# An antibody interface on a Streptomyces GntR family regulator

The site posed a problem of mixed chemistry: arginines and acidic residues lay alongside valines and aromatic rings, so a binder had to accommodate both signs of charge and nonpolar surface within one footprint. The target was a GntR family transcriptional regulator from Streptomyces, possibly a single domain of it, and the binder was an antibody Fv. All structures and effects described here were computed, and none was confirmed by experiment.

Target: MTRPSRAAIIERKIRSGEYPPGTRLPGELTMTHEHKVGPGTVRRALDILRDRGLVVTVRARGSFVYDPLPPAPEM

Starting design: VH: EVHLQQSGPELVKPGASVKMSCKTSGYNIDRYPIHWMKQSHGKSLEWIGGILPALNDVTYNQKFKVRATLTVGRSSSTAYMDLRSLTSEDSAVYYCVRDKESSDYYDLVWGAGTTVTVSS VL: DIVLTQSPGSLTVSLGQRATISCRASESLIKDGRNLLHWYQQKPGQSPKLLIYRASNLAFGIPARFNGSGSGTDFALTINPVEADDVATYFCQQDKSVPLTFGGGTKLEIK

The predicted pose of the binder on its target:
């Protein structure tokens, strides 16, 4: 049907341990390069992940993976 | 609705310590950072530090690092700031602020402040 | 530390006039294409209230007579027209780097 959202792709990386719980995510520019998307797409994905409790952002320091992780969504 | 209830005013002598509280409601305290700010009467604000409760991650303004300690009681949904070795320069209003990042806005909730008066 | 210098320190205007407050940063506040400079209003006895975030975006519920402008190191808050309810102290604040820092404030009074 549709391709997985950027939020879903990043969540898979979190749950696989590529972005370990309790650690800092790459910066927005690094993520735009790694995921080959625009900065707006990364920002919207991070908004979704923050709303779901997977990521928290600390001003002037970056975004961190939550620990412990919430249960995976069924979609 | 998100609300931050700060503890009442403190009148203390020089050399004492004070521990003030910021009880949160309307959200999970673990989800977002809490910052602490100092404002002396008639002056601007100074950032003391911030705490990310889920990771027990604390960042301090170097100016305050020796005398300030930020903690969280997660079961009570309360953030704390302990300020030690007080002088008259510490007389101020102290605010806690919940900081929620969003791409479309800047979502802050401020407490009403705790007034600390240091007198001899 | 990033220093924010506000001018003027105080400002007196008539109702209906334009007020402009300047904030200059000791280094560029641009990160990832955004200006990380924010404006607050504080009335006596109250906690600060966010007016403008990321240089030019109105916060929720803030009237359009407040306007933020500028980029990099030079920023301005404009209030036009000034109303009686605008009597307050105004601060700029940056969150590009720790420690988070504030400007010294500008006190707005009405003649």
């Amino acid at each position: 049907m549709t391709r997985p959202s950027r939020a879903a792709i990043i969540e898979r990386k979190i749950r696989s341990g590529e972005y370990p719980p309790g650690t800092r995510l790459p910066g927005e520019l690094t993520m735009t390069h790694e995921h080959k998307v625009g900065p707006g797409t990364v920002r919207r994905a991070l908004d979704i992940l923050r709303d779901r409790g997977l990521v928290v952002t600390v001003r002037a320091r970056g975004s961190f993976v939550y620990d412990p992780l919430p249960p995976a969504p069924e979609m | 609705e998100v609300h931050l209830q700060q503890s009442g005013p403190e009148l203390v002598k020089p050399g004492a310590s004070v521990k003030m509280s910021c009880k949160t409601s309307g959200y999970n305290i673990d989800r977002y950072p809490i910052h602490w700010m100092k404002q002396s009467h008639g002056k601007s604000l100074e950032w003391i530090g911030g705490i990310l409760p889920a990771l027990n991650d604390v960042t301090y303004n170097q100016k305050f690092k020796v005398r300030a300690t930020l903690t969280v009681g997660r079961s009570s949904s309360t953030a704390y700031m302990d300020l030690r070795s007080l002088t008259s320069e510490d007389s101020a209003v102290y605010y806690c602020v919940r900081d929620k990042e969003s791409s479309d806005y800047y979502d802050l909730v401020w407490g009403a402040g705790t007034t600390v008066t240091v007198s001899s | 530390d990033i220093v924010l210098t506000q001018s003027p320190g105080s400002l007196t205007v008539s109702l209906g006039q334009r007020a402009t407050i300047s904030c200059r940063a000791s280094e560029s506040l641009i990160k990832d294409g955004r200006n990380l400079l924010h404006w607050y209003q504080q009335k006596p006895g109250q906690s600060p209230k966010l007016l403008i975030y990321r240089a030019s975006n109105l916060a929720f519920g803030i009237p359009a007579r407040f306007n933020g402008s500028g980029s990099g190191t030079d920023f301005a808050l404009t209030i036009n027209p000034v109303e009686a309810d605008d009597v307050a102290t105004y601060f700029c604040q940056q969150d590009k780097s720790v420690p988070l820092t504030f400007g010294g404030g500008t006190k707005l009074e009405i003649k």

Binder residues carry H: for the heavy chain or L: for the light chain, numbered sequentially along each, while residues without a prefix belong to the target. Each candidate was compared with the template, meaning the best design up to that point.

## Heavy-chain loops at Asp47 and Arg61

Isoleucine in place of H:Ser102, in CDR-H3, was predicted to be tolerated. Both side chains only grazed Asp47 and Arg50 on a target helix, so the added hydrocarbon probably found little to cover. H:Arg31 lost its hydrogen bond to the Arg50 backbone and settled against Tyr66. The starting design remained the template.

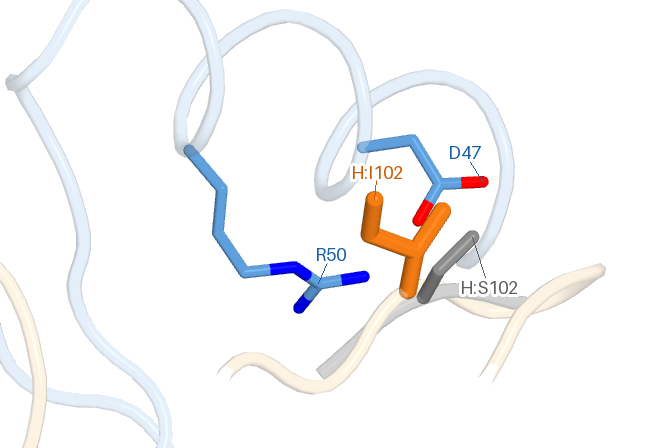
Isoleucine (new, orange) in place of H:Ser102 (old, gray), with the target's Asp47 and Arg50 in blue. Dashes in these pictures mark polar contacts in a single prediction; the discussion ignores those that don't recur across predictions.

Tyrosine in place of H:Asp57, in CDR-H2, was also predicted to be tolerated. The aspartate had formed a salt bridge with Arg61, whereas the ring lay against Val58, Arg61 and Phe64. H:Thr59 lost its hydrogen bond to Arg61 as well. New packing may have roughly offset the two polar losses, and the edit was not kept.

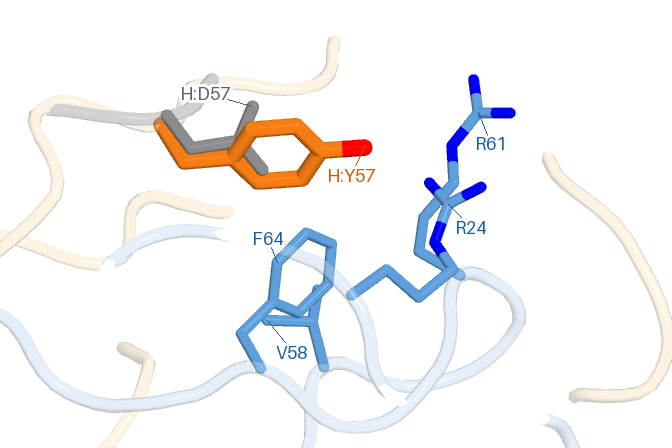
Tyrosine in place of H:Asp57, with Arg24, Val58, Arg61 and Phe64.

With proline in place of H:Ser103, in CDR-H3, the predicted effect was damaging. Serine had rested on Arg43 and hydrogen-bonded to Asp47 through both backbone and side chain. Proline touched Arg44 and Asp47 but, lacking an amide hydrogen and a hydroxyl, could donate neither bond, which likely explained the setback. The H:Arg31 bond to the Arg50 backbone also disappeared.

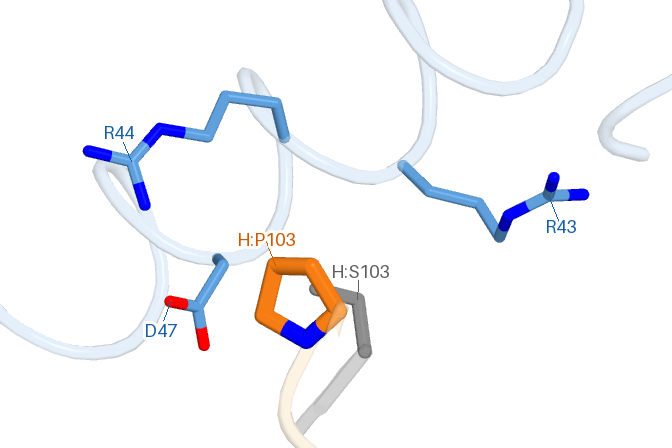
Proline in place of H:Ser103, with Arg43, Arg44 and Asp47.

## Arg59 and the adjoining strand

Tyrosine in place of H:Leu108, in CDR-H3, was predicted to be damaging. Leucine had hardly reached Arg59, a target loop residue, and tyrosine packed against it, while H:Arg31 lost its hydrogen bond to the Asp51 backbone. Aromatic rings often pair well with arginine, so the larger side chain may instead have disturbed its surroundings.

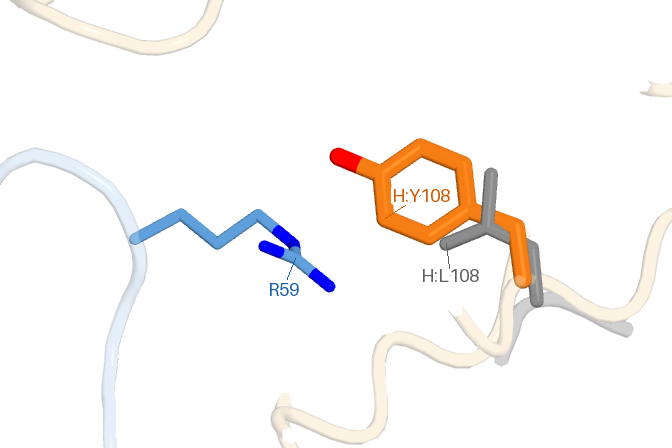
Tyrosine in place of H:Leu108, with Arg59.

The next candidate combined leucine in place of H:Tyr106, in CDR-H3, with lysine in place of L:Ser97, in CDR-L3, and the pair was predicted to be tolerated. Leucine preserved the tyrosine's packing on Arg59, and lysine, like serine, only brushed Ala60. H:Lys100 gained a salt bridge with Asp51 while H:Arg31 lost its bond to the Arg50 backbone. Neither edit was carried forward.

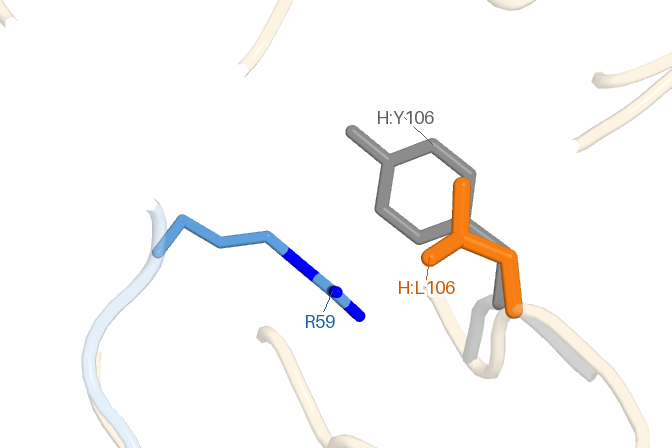
Leucine in place of H:Tyr106, with Arg59.

Proline in place of H:Tyr106, on its own, was likewise predicted to be tolerated. It too lay against Arg59, and the bridge between H:Lys100 and Asp51 appeared again, without net benefit. This position seemed able to supply its contact without an aromatic ring, though the template retained tyrosine.

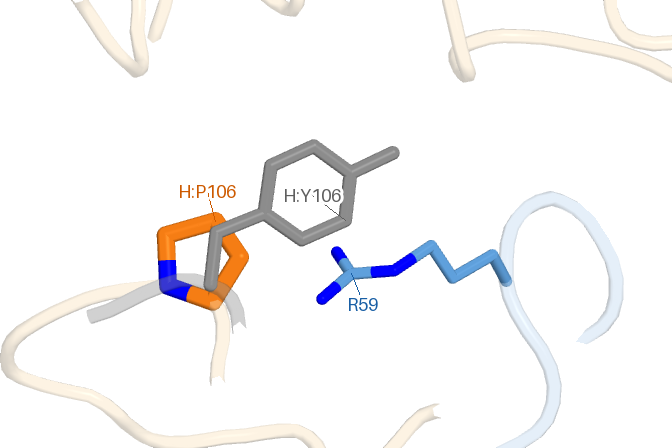
Proline in place of H:Tyr106, with Arg59.

For methionine in place of H:Leu52, in CDR-H2, the prediction was a tolerated edit. Both residues covered Val56 and Val58 on a target strand, and H:Leu55 picked up a contact with Val56. Either hydrophobic side chain apparently suited the two valines, and leucine stayed.

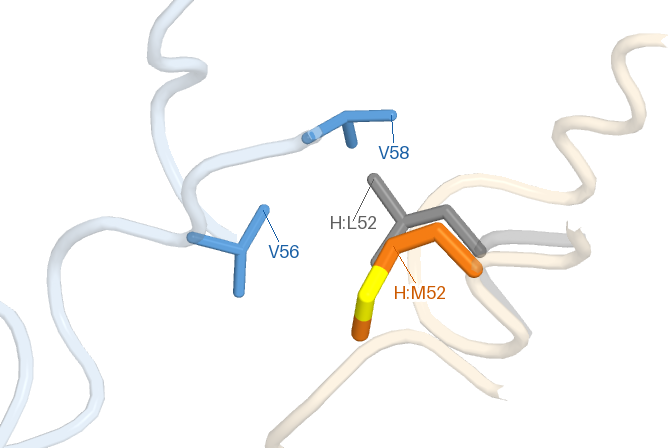
Methionine in place of H:Leu52, with Val56 and Val58.

Glutamine in place of L:Asp95, in CDR-L3, was predicted to be severely damaging. Aspartate had packed against Arg59 and formed a salt bridge with it. With the longer, neutral glutamine, the complex could not be placed reliably, so no new contacts could be read. This suggested that a short acid here helped anchor the whole interface.

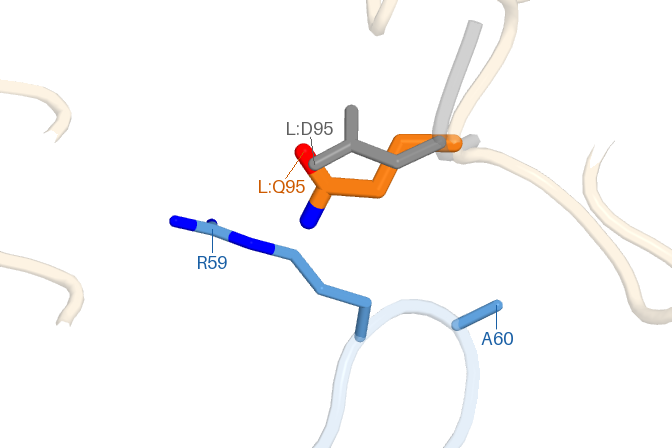
Glutamine in place of L:Asp95, with Arg59 and Ala60.

Proline in place of H:Lys100, in CDR-H3, was predicted to be damaging. Lysine had made only a faint contact with Asp51, and proline made an equally faint one with Arg59. These contacts did not explain the result, although proline may have restricted the loop's backbone or removed a useful nearby charge.

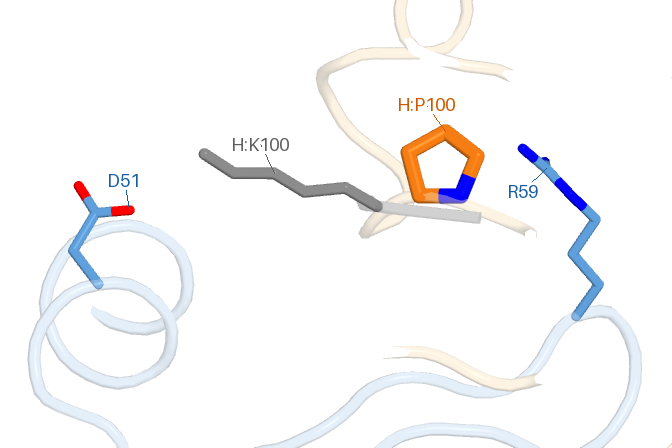
Proline in place of H:Lys100, with Asp51 and Arg59.

## The strand face from Thr57 to Phe64

Leucine in place of H:Asp57 was predicted to be advantageous. The salt bridge with Arg61 gave way to packing on Phe64. Elsewhere, H:Glu101 came against Arg59 and H:Arg31 left Gly53. Tyrosine had also reached Phe64 without a gain, but unlike tyrosine, leucine spared the hydrogen bond from H:Thr59 to Arg61. A compact hydrophobic residue therefore seemed the better fit, and this candidate became the template.

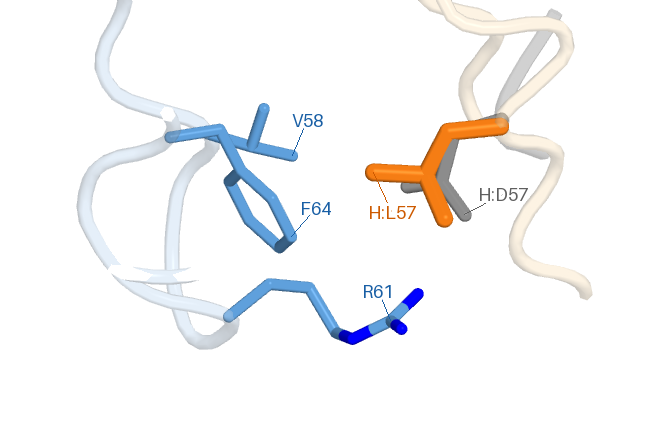
Leucine in place of H:Asp57, with Val58, Arg61 and Phe64.

Valine in place of H:Glu101, in CDR-H3, gave an advantageous prediction too. In the current template, glutamate had made a backbone hydrogen bond to Arg50, packed on Thr57 and Arg59, and formed a salt bridge with Arg59. Valine kept just the Thr57 packing, while H:Leu55 gained Tyr66 and H:Arg31 lost its bond to the Arg50 backbone. The contacts alone did not account for the gain. Possibly Arg59, already paired with H:Asp99 and L:Asp95, repaid little of the cost of stripping water from a third acid. Valine joined H:Leu57 in the template.

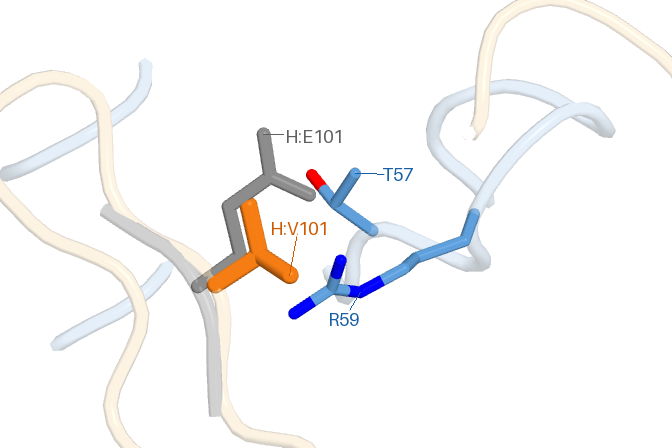
Valine in place of H:Glu101, with Thr57 and Arg59.

Leucine in place of L:Val98, in CDR-L3, was predicted to be tolerated. The longer side chain turned glancing contacts with Ala60 and Arg61 into packing, and H:Leu57 also reached Arg61. Covering this partly charged edge apparently added little, and the template was unchanged.

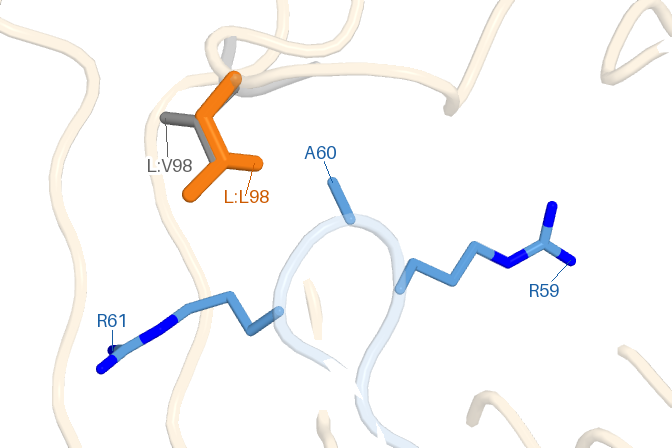
Leucine in place of L:Val98, with Arg59, Ala60 and Arg61.

## The helical face and the rim

One candidate carried leucine in place of H:Tyr32, in CDR-H1, and asparagine in place of L:Asp32, in CDR-L1; together they were predicted to be tolerated. Leucine, like tyrosine, only skimmed Val56 and Tyr66. Asparagine kept the backbone hydrogen bond to Arg43 and removed a negative charge beside Glu28, but lost the packing on that residue. Relief of repulsion and lost contact may have cancelled, and neither edit was kept.

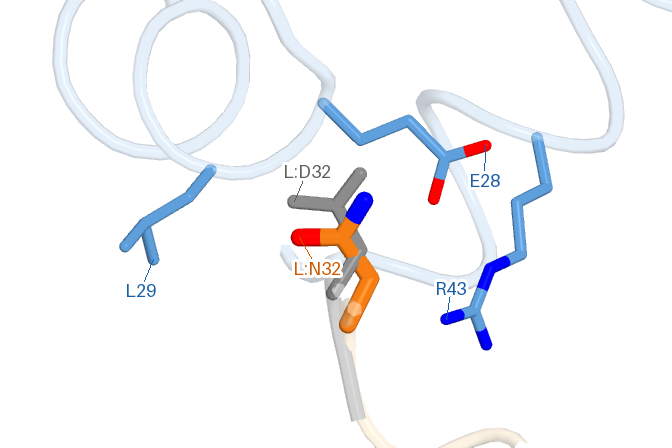
Asparagine in place of L:Asp32, with Glu28, Leu29 and Arg43.

Asparagine in place of H:Asp104, in CDR-H3, together with tyrosine in place of L:Arg34, in CDR-L1, was predicted to be advantageous. The aspartate had sat near the like-charged Asp47, which neutral asparagine merely grazed. The arginine had formed a salt bridge with Glu28 but pressed against the positive Arg43, whereas tyrosine packed on and hydrogen-bonded to both. H:Ser103 regained packing on Arg43, and the charge of L:Asp32 no longer lay close to Glu28. Reduced repulsion and the new hydrogen bonds plausibly helped, though neither edit could be credited separately. Both entered the template.

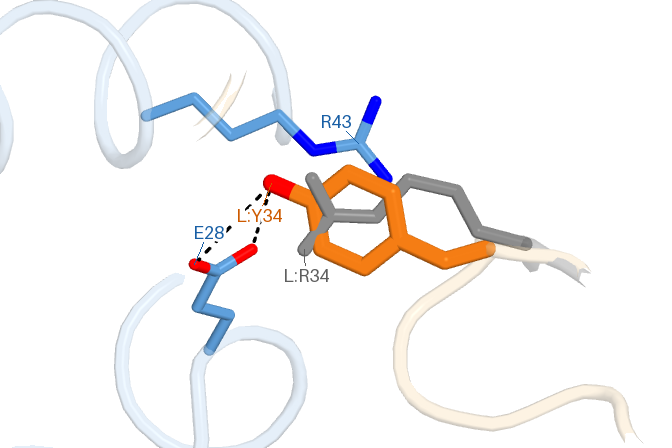
Tyrosine in place of L:Arg34, with Glu28 and Arg43.

Phenylalanine in place of H:Val58, in CDR-H2, was predicted to be tolerated. Valine had no stable target contact, and the ring scarcely reached Arg61, while H:Tyr32 moved onto Val56. The position seemed too peripheral for bulk to matter, and valine was retained.

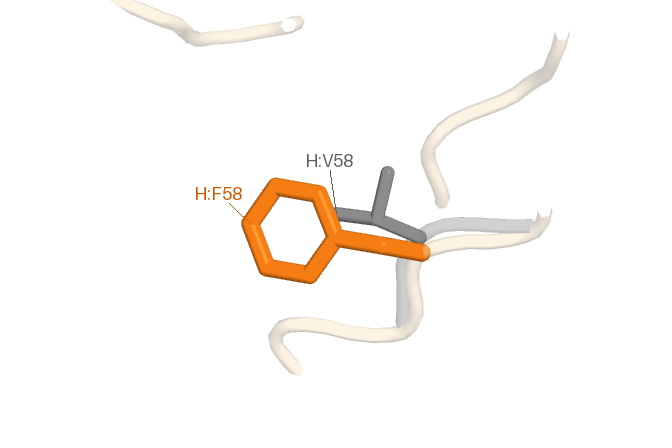
Phenylalanine in place of H:Val58, with no target residue near enough to be drawn.

## What the predictions favor for this target

The best design overall carried H:Leu57, H:Val101, H:Asn104 and L:Tyr34. It was predicted to be far better than the start, with a confidently modelled interface.

Final design: VH: EVHLQQSGPELVKPGASVKMSCKTSGYNIDRYPIHWMKQSHGKSLEWIGGILPALNLVTYNQKFKVRATLTVGRSSSTAYMDLRSLTSEDSAVYYCVRDKVSSNYYDLVWGAGTTVTVSS VL: DIVLTQSPGSLTVSLGQRATISCRASESLIKDGYNLLHWYQQKPGQSPKLLIYRASNLAFGIPARFNGSGSGTDFALTINPVEADDVATYFCQQDKSVPLTFGGGTKLEIK

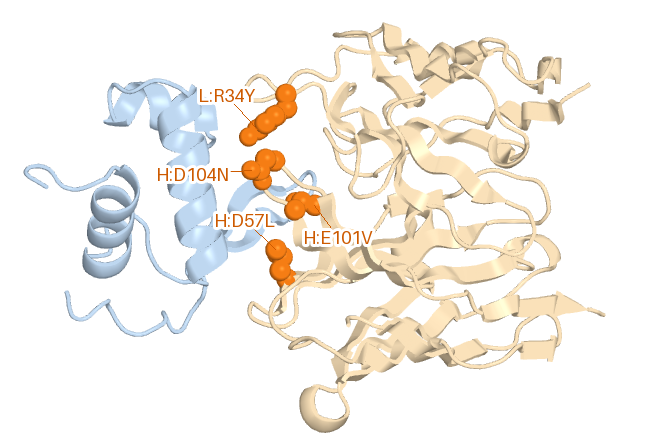
The whole final complex, with the target in pale blue, the binder in pale orange and the side chains that differ from the start as orange spheres.

The predictions favored an acidic anchor for Arg59, supplied by L:Asp95 and by the untested H:Asp99, with a hydrogen bond from L:Gln93 and packing from H:Tyr106. They favored aliphatic side chains along the strand face: H:Leu52 on Val56, H:Leu57 on Val58 and Phe64, and H:Val101 on Thr57. H:Pro33, H:Ala54 and H:Leu55 extended that cover, while H:Thr59 hydrogen-bonded to Arg61 and H:Arg31 to Tyr66.

On the helices, the preference was for neutral hydrogen-bonding residues: H:Ser103 at Asp47 and, as a pair, H:Asn104 beside Asp47 with L:Tyr34 spanning Glu28 and Arg43. The predictions argued against glutamine at L:95, proline at H:100 or H:103, and tyrosine at H:108. Extra bulk at the rim brought no predicted gain, and apart from the anchor on Arg59, salt bridges often proved dispensable in these models.